Side-chain edits in a minibinder against a DUF3168 domain-containing protein

The target is a DUF3168 domain-containing protein with the sequence: MITDTQWLLRAVTAELEQAGIAQCVTAPNVLTYEAALADLNQYPASVIFVLPGALNVSHDIEGGMPIKADISREVTLFISAAATGVPGGDMDTANHMTDRVLQKLMWNSLGQDGLVICKPRTAAPLSIVWEDAPGRAVWTMTVEVTSFETEF

The starting design is a 93-residue minibinder: SEERKKARIEGNLKAMEEYEEGLPETAEAIAKDYEEYVKAKEEHKNGEDDLTEEEFEARMEQKADNIEGDLEDFESSIENSKKLKKKLKKILQ

In silico complex, binder last:
């Protein structure tokens, strides 16, 4: 489950869509921030891109079977507010969206039986200049998703 | 090992308790946003801003929507934490 990238991105997307924060785009084929940012310019409304991140596996072998591991995946979010004609309006919206994403995902189990735990880890404003979308605020967030004692 | 499983669960419970210690600060921030909403309304009524009626109504609607969203998310984070702690404590039993 959590080792399946497409499943993971869809599960996070579903939780964010339930909250109704903004439209969400799962981007399993976007491998760089530059490609995601270019796609983001094509979304004049507020949007959240859900991208794959790192996978880490650790396990502890003890005398029992089957062998189990702790799995850690990262999901990267681009959280962008629509440009507005009101000074500071897009920044206020982006800050709010980021806070809402944090609150929605913190300790979230993605509908799993308690062995899956979401932990938003970092969030930072992205300092970029968009030629076609001046003043558009963007935040990035890294969400750690762990699965405790996953069987192989 | 059972010892590692217990330690990991206890570590998550501790992290969740530390997160919960910040919830009063979050509640205070929402209350401050409400106070600012009330202040902005009074300032407009007294002619103390430069907003047209249309700009004022749009700004107040955005502020109200933001406060409502913050309250909904605050409740959601408490519920997520409560549900997860219950599950983790059962596993420790």

All structures and binding changes described here are computed predictions, and none has been measured.

The first mutant changes binder lysine 82 to glutamate and looks, by prediction, like neither a better nor a worse binder than the starting design. Neither side chain at this helix 2 position keeps a steady contact with the target, which probably explains why reversing the charge matters so little. The starting design remains the running best.

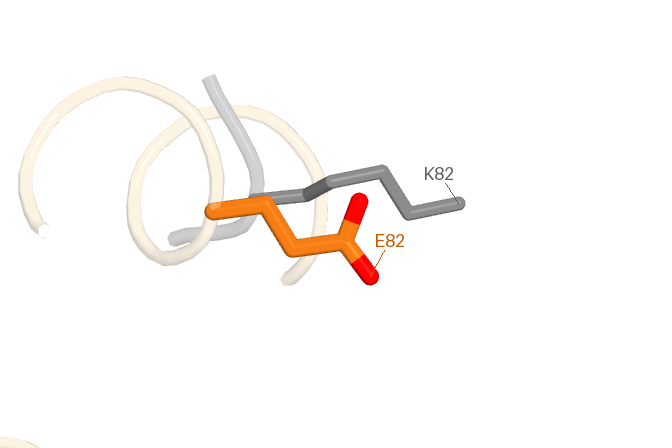
Lysine 82 to glutamate, with the old side chain gray and the new one orange; target residues, blue in the close-ups, are too distant to be drawn here. Each close-up shows one of several predicted models, with close polar atoms joined by dashes; the discussion ignores those that don't recur across predictions.

Changing glycine 69 to lysine and glutamate 72 to tyrosine is predicted to weaken binding. Both original residues lie on helix 2 and only graze target Arg100, and the mutant cannot be placed reliably on the target. A lysine might repel that arginine, or the added bulk might not fit, but the two effects cannot be separated. Neither edit is kept.

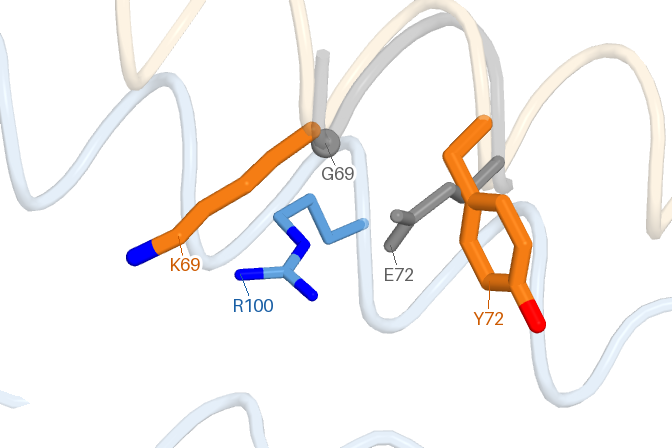
Glycine 69 to lysine and glutamate 72 to tyrosine, with target Arg100.

If aspartate 73 to serine is tested, it is expected to come out far ahead of the running best. On helix 2, Asp73 rests against target Arg100 and Gln103 and forms a salt bridge with the arginine. Ser73 touches both residues without the salt bridge, and binder Ile91 gains a contact with target Leu115. One plausible reading is that stripping water from a carboxylate here costs more than the ion pair repays, so a small neutral side chain fits better. This mutant becomes the running best.

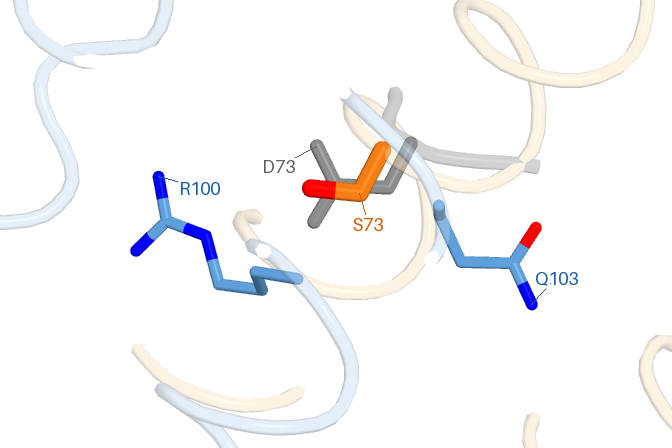
Aspartate 73 to serine, with target Arg100 and Gln103.

Carrying asparagine 12 to glycine and asparagine 66 to aspartate, the binder is severely impaired in predicted binding. In the running best, Asn12 on helix 1 hydrogen-bonds to target Lys119, while Asn66 on helix 2 hydrogen-bonds to target Asp92 and lies against His96. The mutant has no dependable bound structure. Glycine may loosen the helix and aspartate may repel Asp92, although neither can be blamed individually. Both edits are dropped.

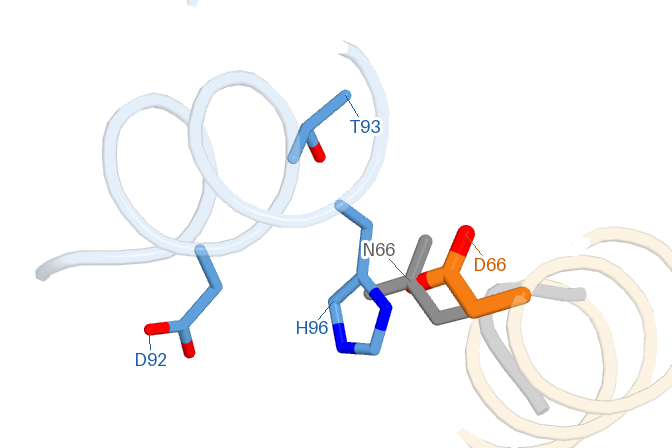
Asparagine 66 to aspartate, with target Asp92, Thr93 and His96.

The pairing of tyrosine 19 to alanine with aspartate 70 to glutamine rates as a large predicted loss for binding. Tyr19 on helix 1 covers target Met106 and Trp107 and hydrogen-bonds to Gln103, and binder Asp70 on helix 2 hydrogen-bonds to target His96. How the mutant would sit on the target is uncertain. Removing an aromatic ring from a hydrophobic patch is a likely cost, but the glutamine may also contribute. The running best stands.

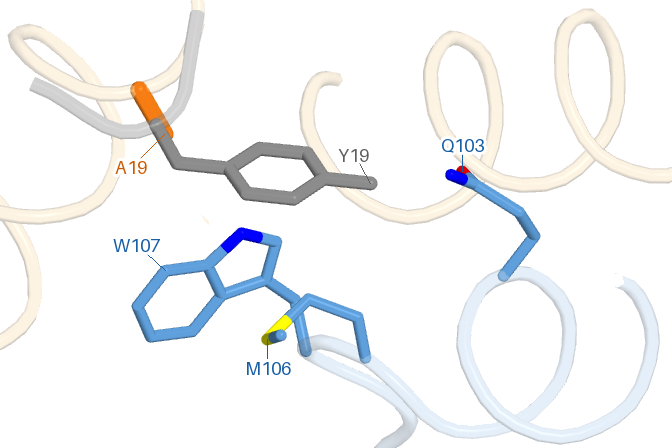
Tyrosine 19 to alanine, overlaid on the earlier design's pose, with target Gln103, Met106 and Trp107.

The mutant with asparagine 66 to tyrosine and serine 73 to histidine looks like a far worse binder than the running best in the predictions. Asn66 meets target Asp92 and His96, and Ser73 meets target Arg100 and Gln103, but no trustworthy arrangement emerges for their replacements. Both edits put rings on the contact face of helix 2, so crowding is a possible cause. Neither is retained.

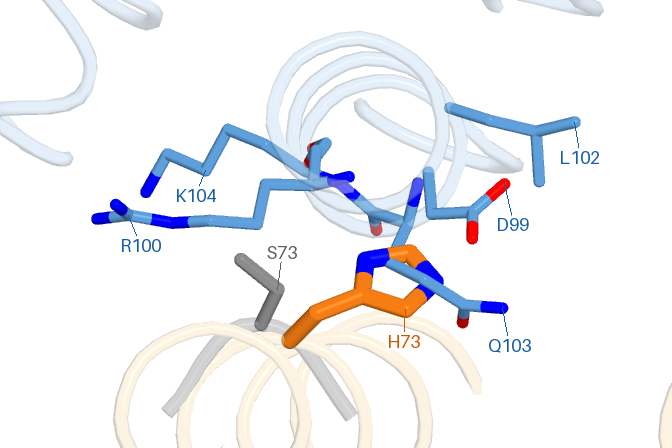
Serine 73 to histidine, overlaid on the earlier design's pose, with target Asp99, Arg100, Leu102, Gln103 and Lys104.

Changing lysine 5 to alanine and tyrosine 19 to phenylalanine is predicted to leave binding essentially unchanged. On helix 1, Lys5 lies against target Glu149, which Ala5 hardly reaches. Phe19 loses the hydrogen bond to target Gln103 but stays on Met106 and Trp107, and binder Leu88 picks up target Leu115. Unless the edits offset each other, the ring at position 19 matters more than its hydroxyl. The pair is not carried forward.

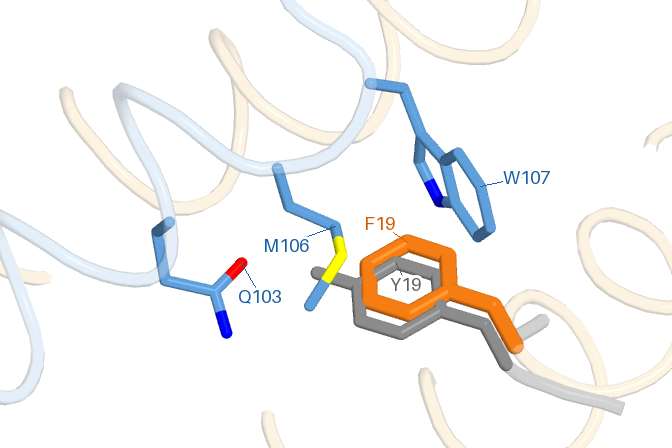
Tyrosine 19 to phenylalanine, with target Gln103, Met106 and Trp107.

If alanine 15 to arginine and leucine 88 to tyrosine are tested together, the mutant is expected to finish far behind the running best. Ala15 on helix 1 just brushes target Trp107, whereas Arg15 brings a positive charge close to target Lys119 and Arg121. Near the end of helix 2, Leu88 lightly touches target Leu115, while Tyr88 skims Gly114, Ile117 and Phe148. Binder Lys87 also trades its hydrogen bond to the backbone of target Gln112 for contact with Asp113, and binder Ile91 leaves Leu115. Charge repulsion and a disturbed helix end could each contribute, and both edits are discarded.

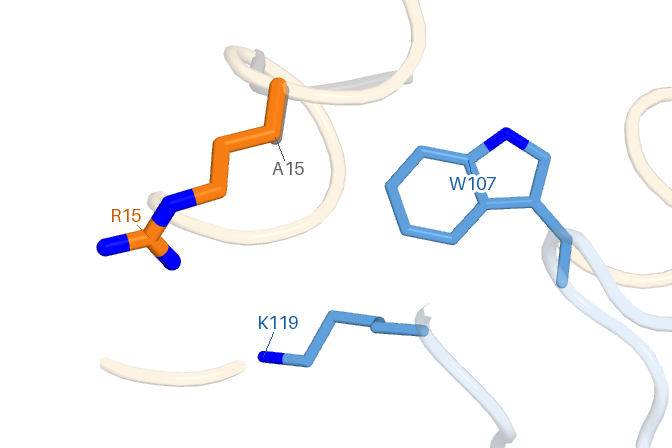
Alanine 15 to arginine, with target Trp107 and Lys119.

Carrying arginine 8 to lysine, the binder is about unchanged in modelled binding. Either residue at this helix 1 position contacts target Asp70 and Phe148 and forms a salt bridge with the aspartate, suggesting that the two positive groups serve equally well. The running best keeps Arg8.

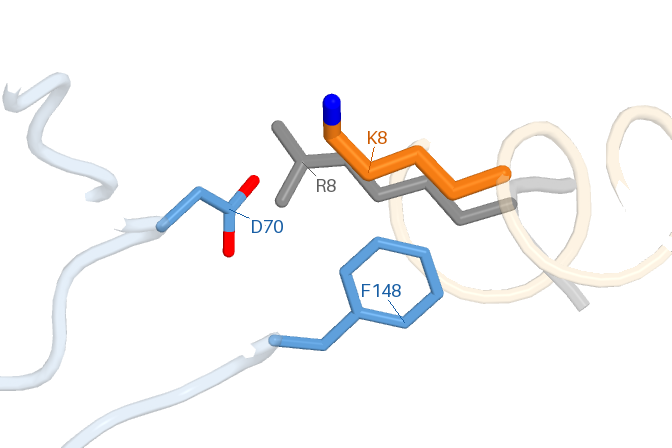
Arginine 8 to lysine, with target Asp70 and Phe148.

The pairing of alanine 15 to glutamate with tyrosine 19 to tryptophan rates as a predicted gain for binding. Where alanine scarcely reached target Trp107, Glu15 lies against Trp107 and Lys119 and forms salt bridges with Lys119 and Arg121. Trp19 gives up the hydrogen bond to target Gln103 but sets a larger ring on Met106 and Trp107. Binder Ser81 also comes to touch Trp107, and binder Leu88 replaces Ile91 against target Leu115. Complementary charge and broader hydrophobic contact may both help, though this mutant does not apportion the credit. It becomes the running best, with Ser73 retained.

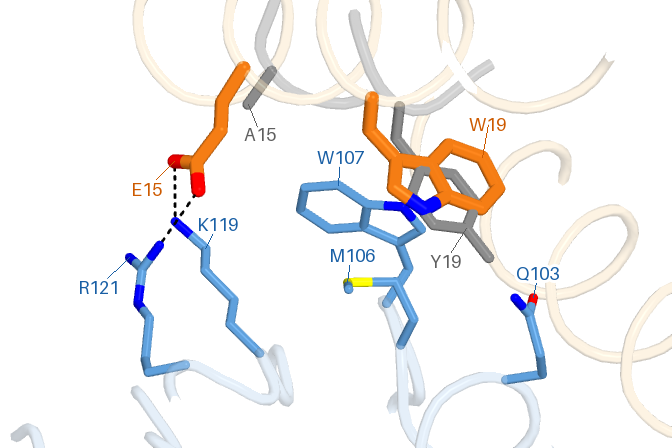
Alanine 15 to glutamate and tyrosine 19 to tryptophan, with target Gln103, Met106, Trp107, Lys119 and Arg121.

The tryptophan 19 to phenylalanine mutant looks, as modelled, like a worse binder than the running best. Both rings contact target Met106 and Trp107, but binder Ser81 now loses Trp107, while binder Ile91 regains target Leu115. Because Glu15 is held constant, the comparison suggests that the larger indole contributes in its own right, which is compatible with the earlier similarity between phenylalanine and tyrosine. Trp19 stays.

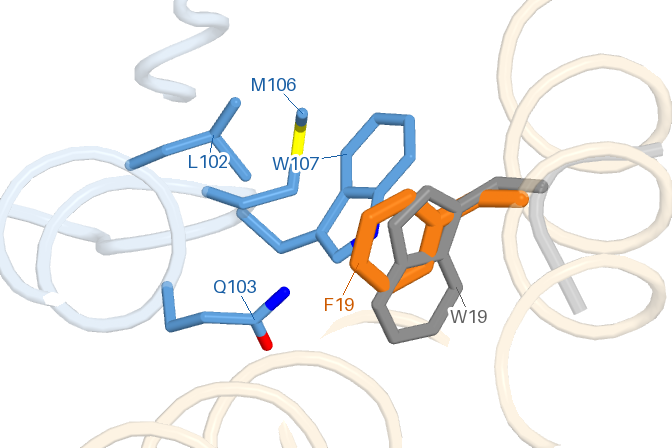
Tryptophan 19 to phenylalanine, with target Leu102, Gln103, Met106 and Trp107.

Arginine 8 to lysine, now made alongside Glu15 and Trp19, is predicted to leave binding about the same. Lys8 preserves the salt bridge to target Asp70 but loses the arginine's contact with Phe148, and binder Ile91 takes over from Leu88 at target Leu115. The Phe148 contact therefore seems dispensable at this position. The edit is not adopted.

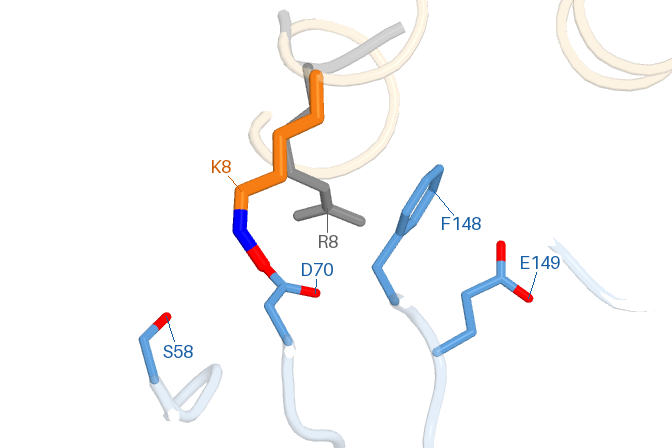
Arginine 8 to lysine, with target Ser58, Asp70, Phe148 and Glu149.

If aspartate 33 to glutamate is tested, it is expected to come out level with the running best. Asp33 on helix 1 is at the fringe of target His96, and Glu33 makes no lasting contact. On helix 2, hydrogen bonds from binder Gln62 and Asn66 to target Thr93 and Asp92 disappear, while the binder's Gly69 backbone and Ser73 gain bonds to target Arg100. These shifts may roughly cancel, and Asp33 is retained.

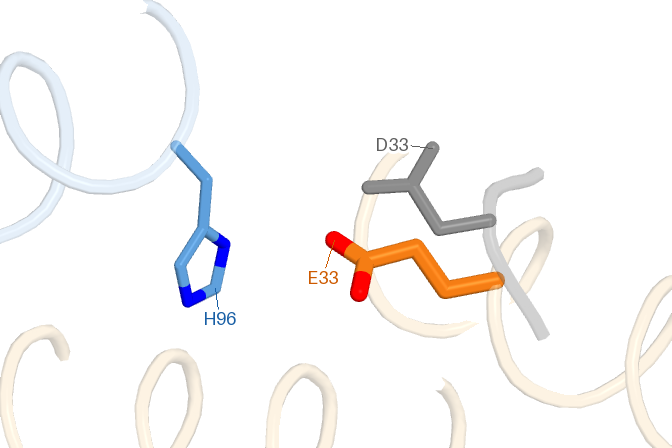
Aspartate 33 to glutamate, with target His96.

Carrying serine 77 to lysine, the binder is greatly impaired in computed binding relative to the running best. Ser77 on helix 2 sits against target Gln103 and hydrogen-bonds to it, and Lys77 keeps the contact without the bond. Binder Ser81 and Leu88 lose target Trp107 and Leu115, respectively. Binder Arg4 gains a salt bridge to target Asp70 and binder Ile91 reaches Leu115, apparently without compensating. A long charged side chain probably fits this site poorly, and the edit is dropped.

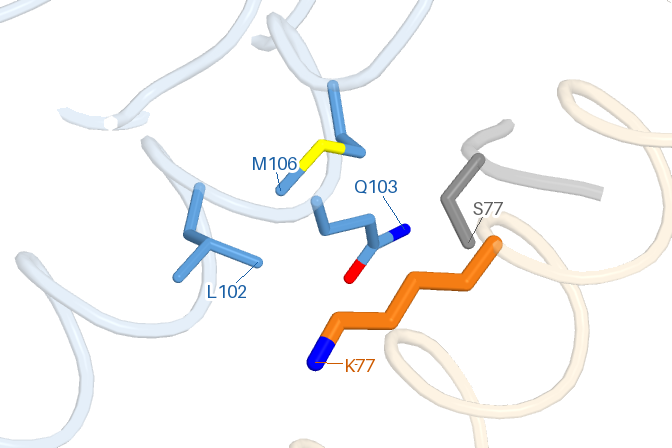
Serine 77 to lysine, with target Leu102, Gln103 and Met106.

Serine 77 to threonine rates as a predicted loss for binding, though a smaller one than lysine causes. Thr77 still touches target Gln103 but, despite having a hydroxyl, does not reproduce the serine's hydrogen bond. Its extra methyl group may turn the hydroxyl away. Both replacements lose this bond, which suggests that it matters, and Ser77 stays.

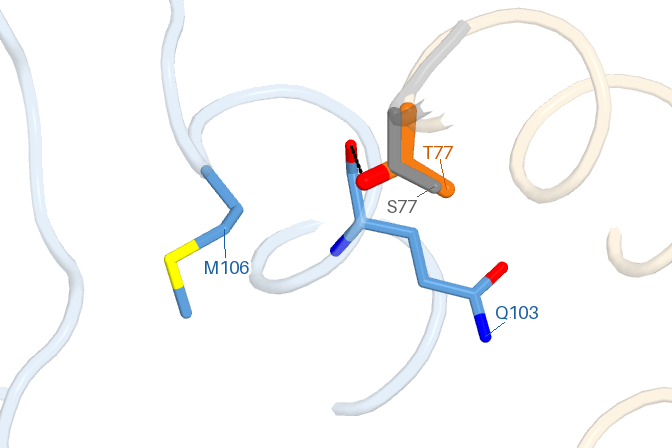
Serine 77 to threonine, with target Gln103 and Met106.

The arginine 59 to tyrosine mutant looks neither better nor worse than the running best in predicted binding. Both side chains lean from helix 2 onto target Val86, so the ring appears to substitute for the arginine's aliphatic stem without adding anything. The edit is not kept.

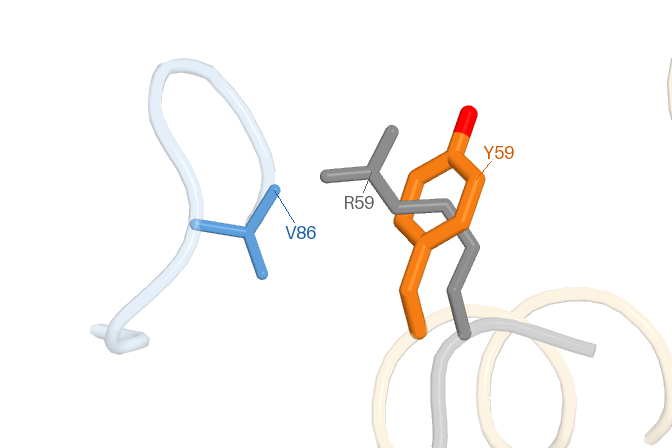
Arginine 59 to tyrosine, with target Val86.

The best design overall combines aspartate 73 to serine, alanine 15 to glutamate and tyrosine 19 to tryptophan. It is predicted to bind far better than the starting design, and its interface is modelled with confidence.

Its sequence is: SEERKKARIEGNLKEMEEWEEGLPETAEAIAKDYEEYVKAKEEHKNGEDDLTEEEFEARMEQKADNIEGDLESFESSIENSKKLKKKLKKILQ

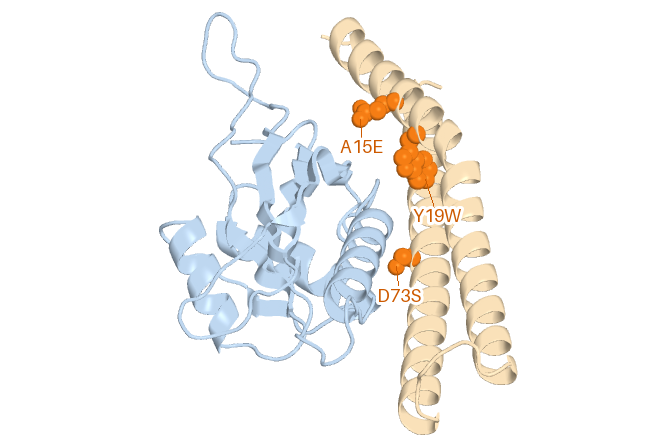
The whole final complex, with the target pale blue, the binder pale orange and the side chains that differ from the start as orange spheres.

Against this target, the predictions favor a binder that covers the hydrophobic Met106 and Trp107 patch and complements the charges nearby. On helix 1, this means a large aromatic residue at position 19, with tryptophan preferred to phenylalanine, and arginine or lysine at position 8 facing target Asp70. Glutamate at position 15 suits target Lys119 and Arg121, although its contribution is never isolated. On helix 2, the predictions favor small neutral residues near target Arg100 and Gln103, with serine at position 73 and a hydrogen-bonding serine at position 77. The best design also keeps hydrogen bonds from binder Asn12, Asn66 and Asp70, each edited only as part of a pair, and contacts with target Trp107 from the unedited binder residues Met16, Asn80 and Leu84.

Binder positions 5, 33, 59 and 82 tolerate the edits tried. The predictions disfavor aspartate at position 73, despite its salt bridge, and lysine or threonine at position 77. On the less direct evidence of paired edits, they also argue against positive charge at position 15, loss of the ring at position 19, and added bulk at positions 66, 69, 72, 73 and 88.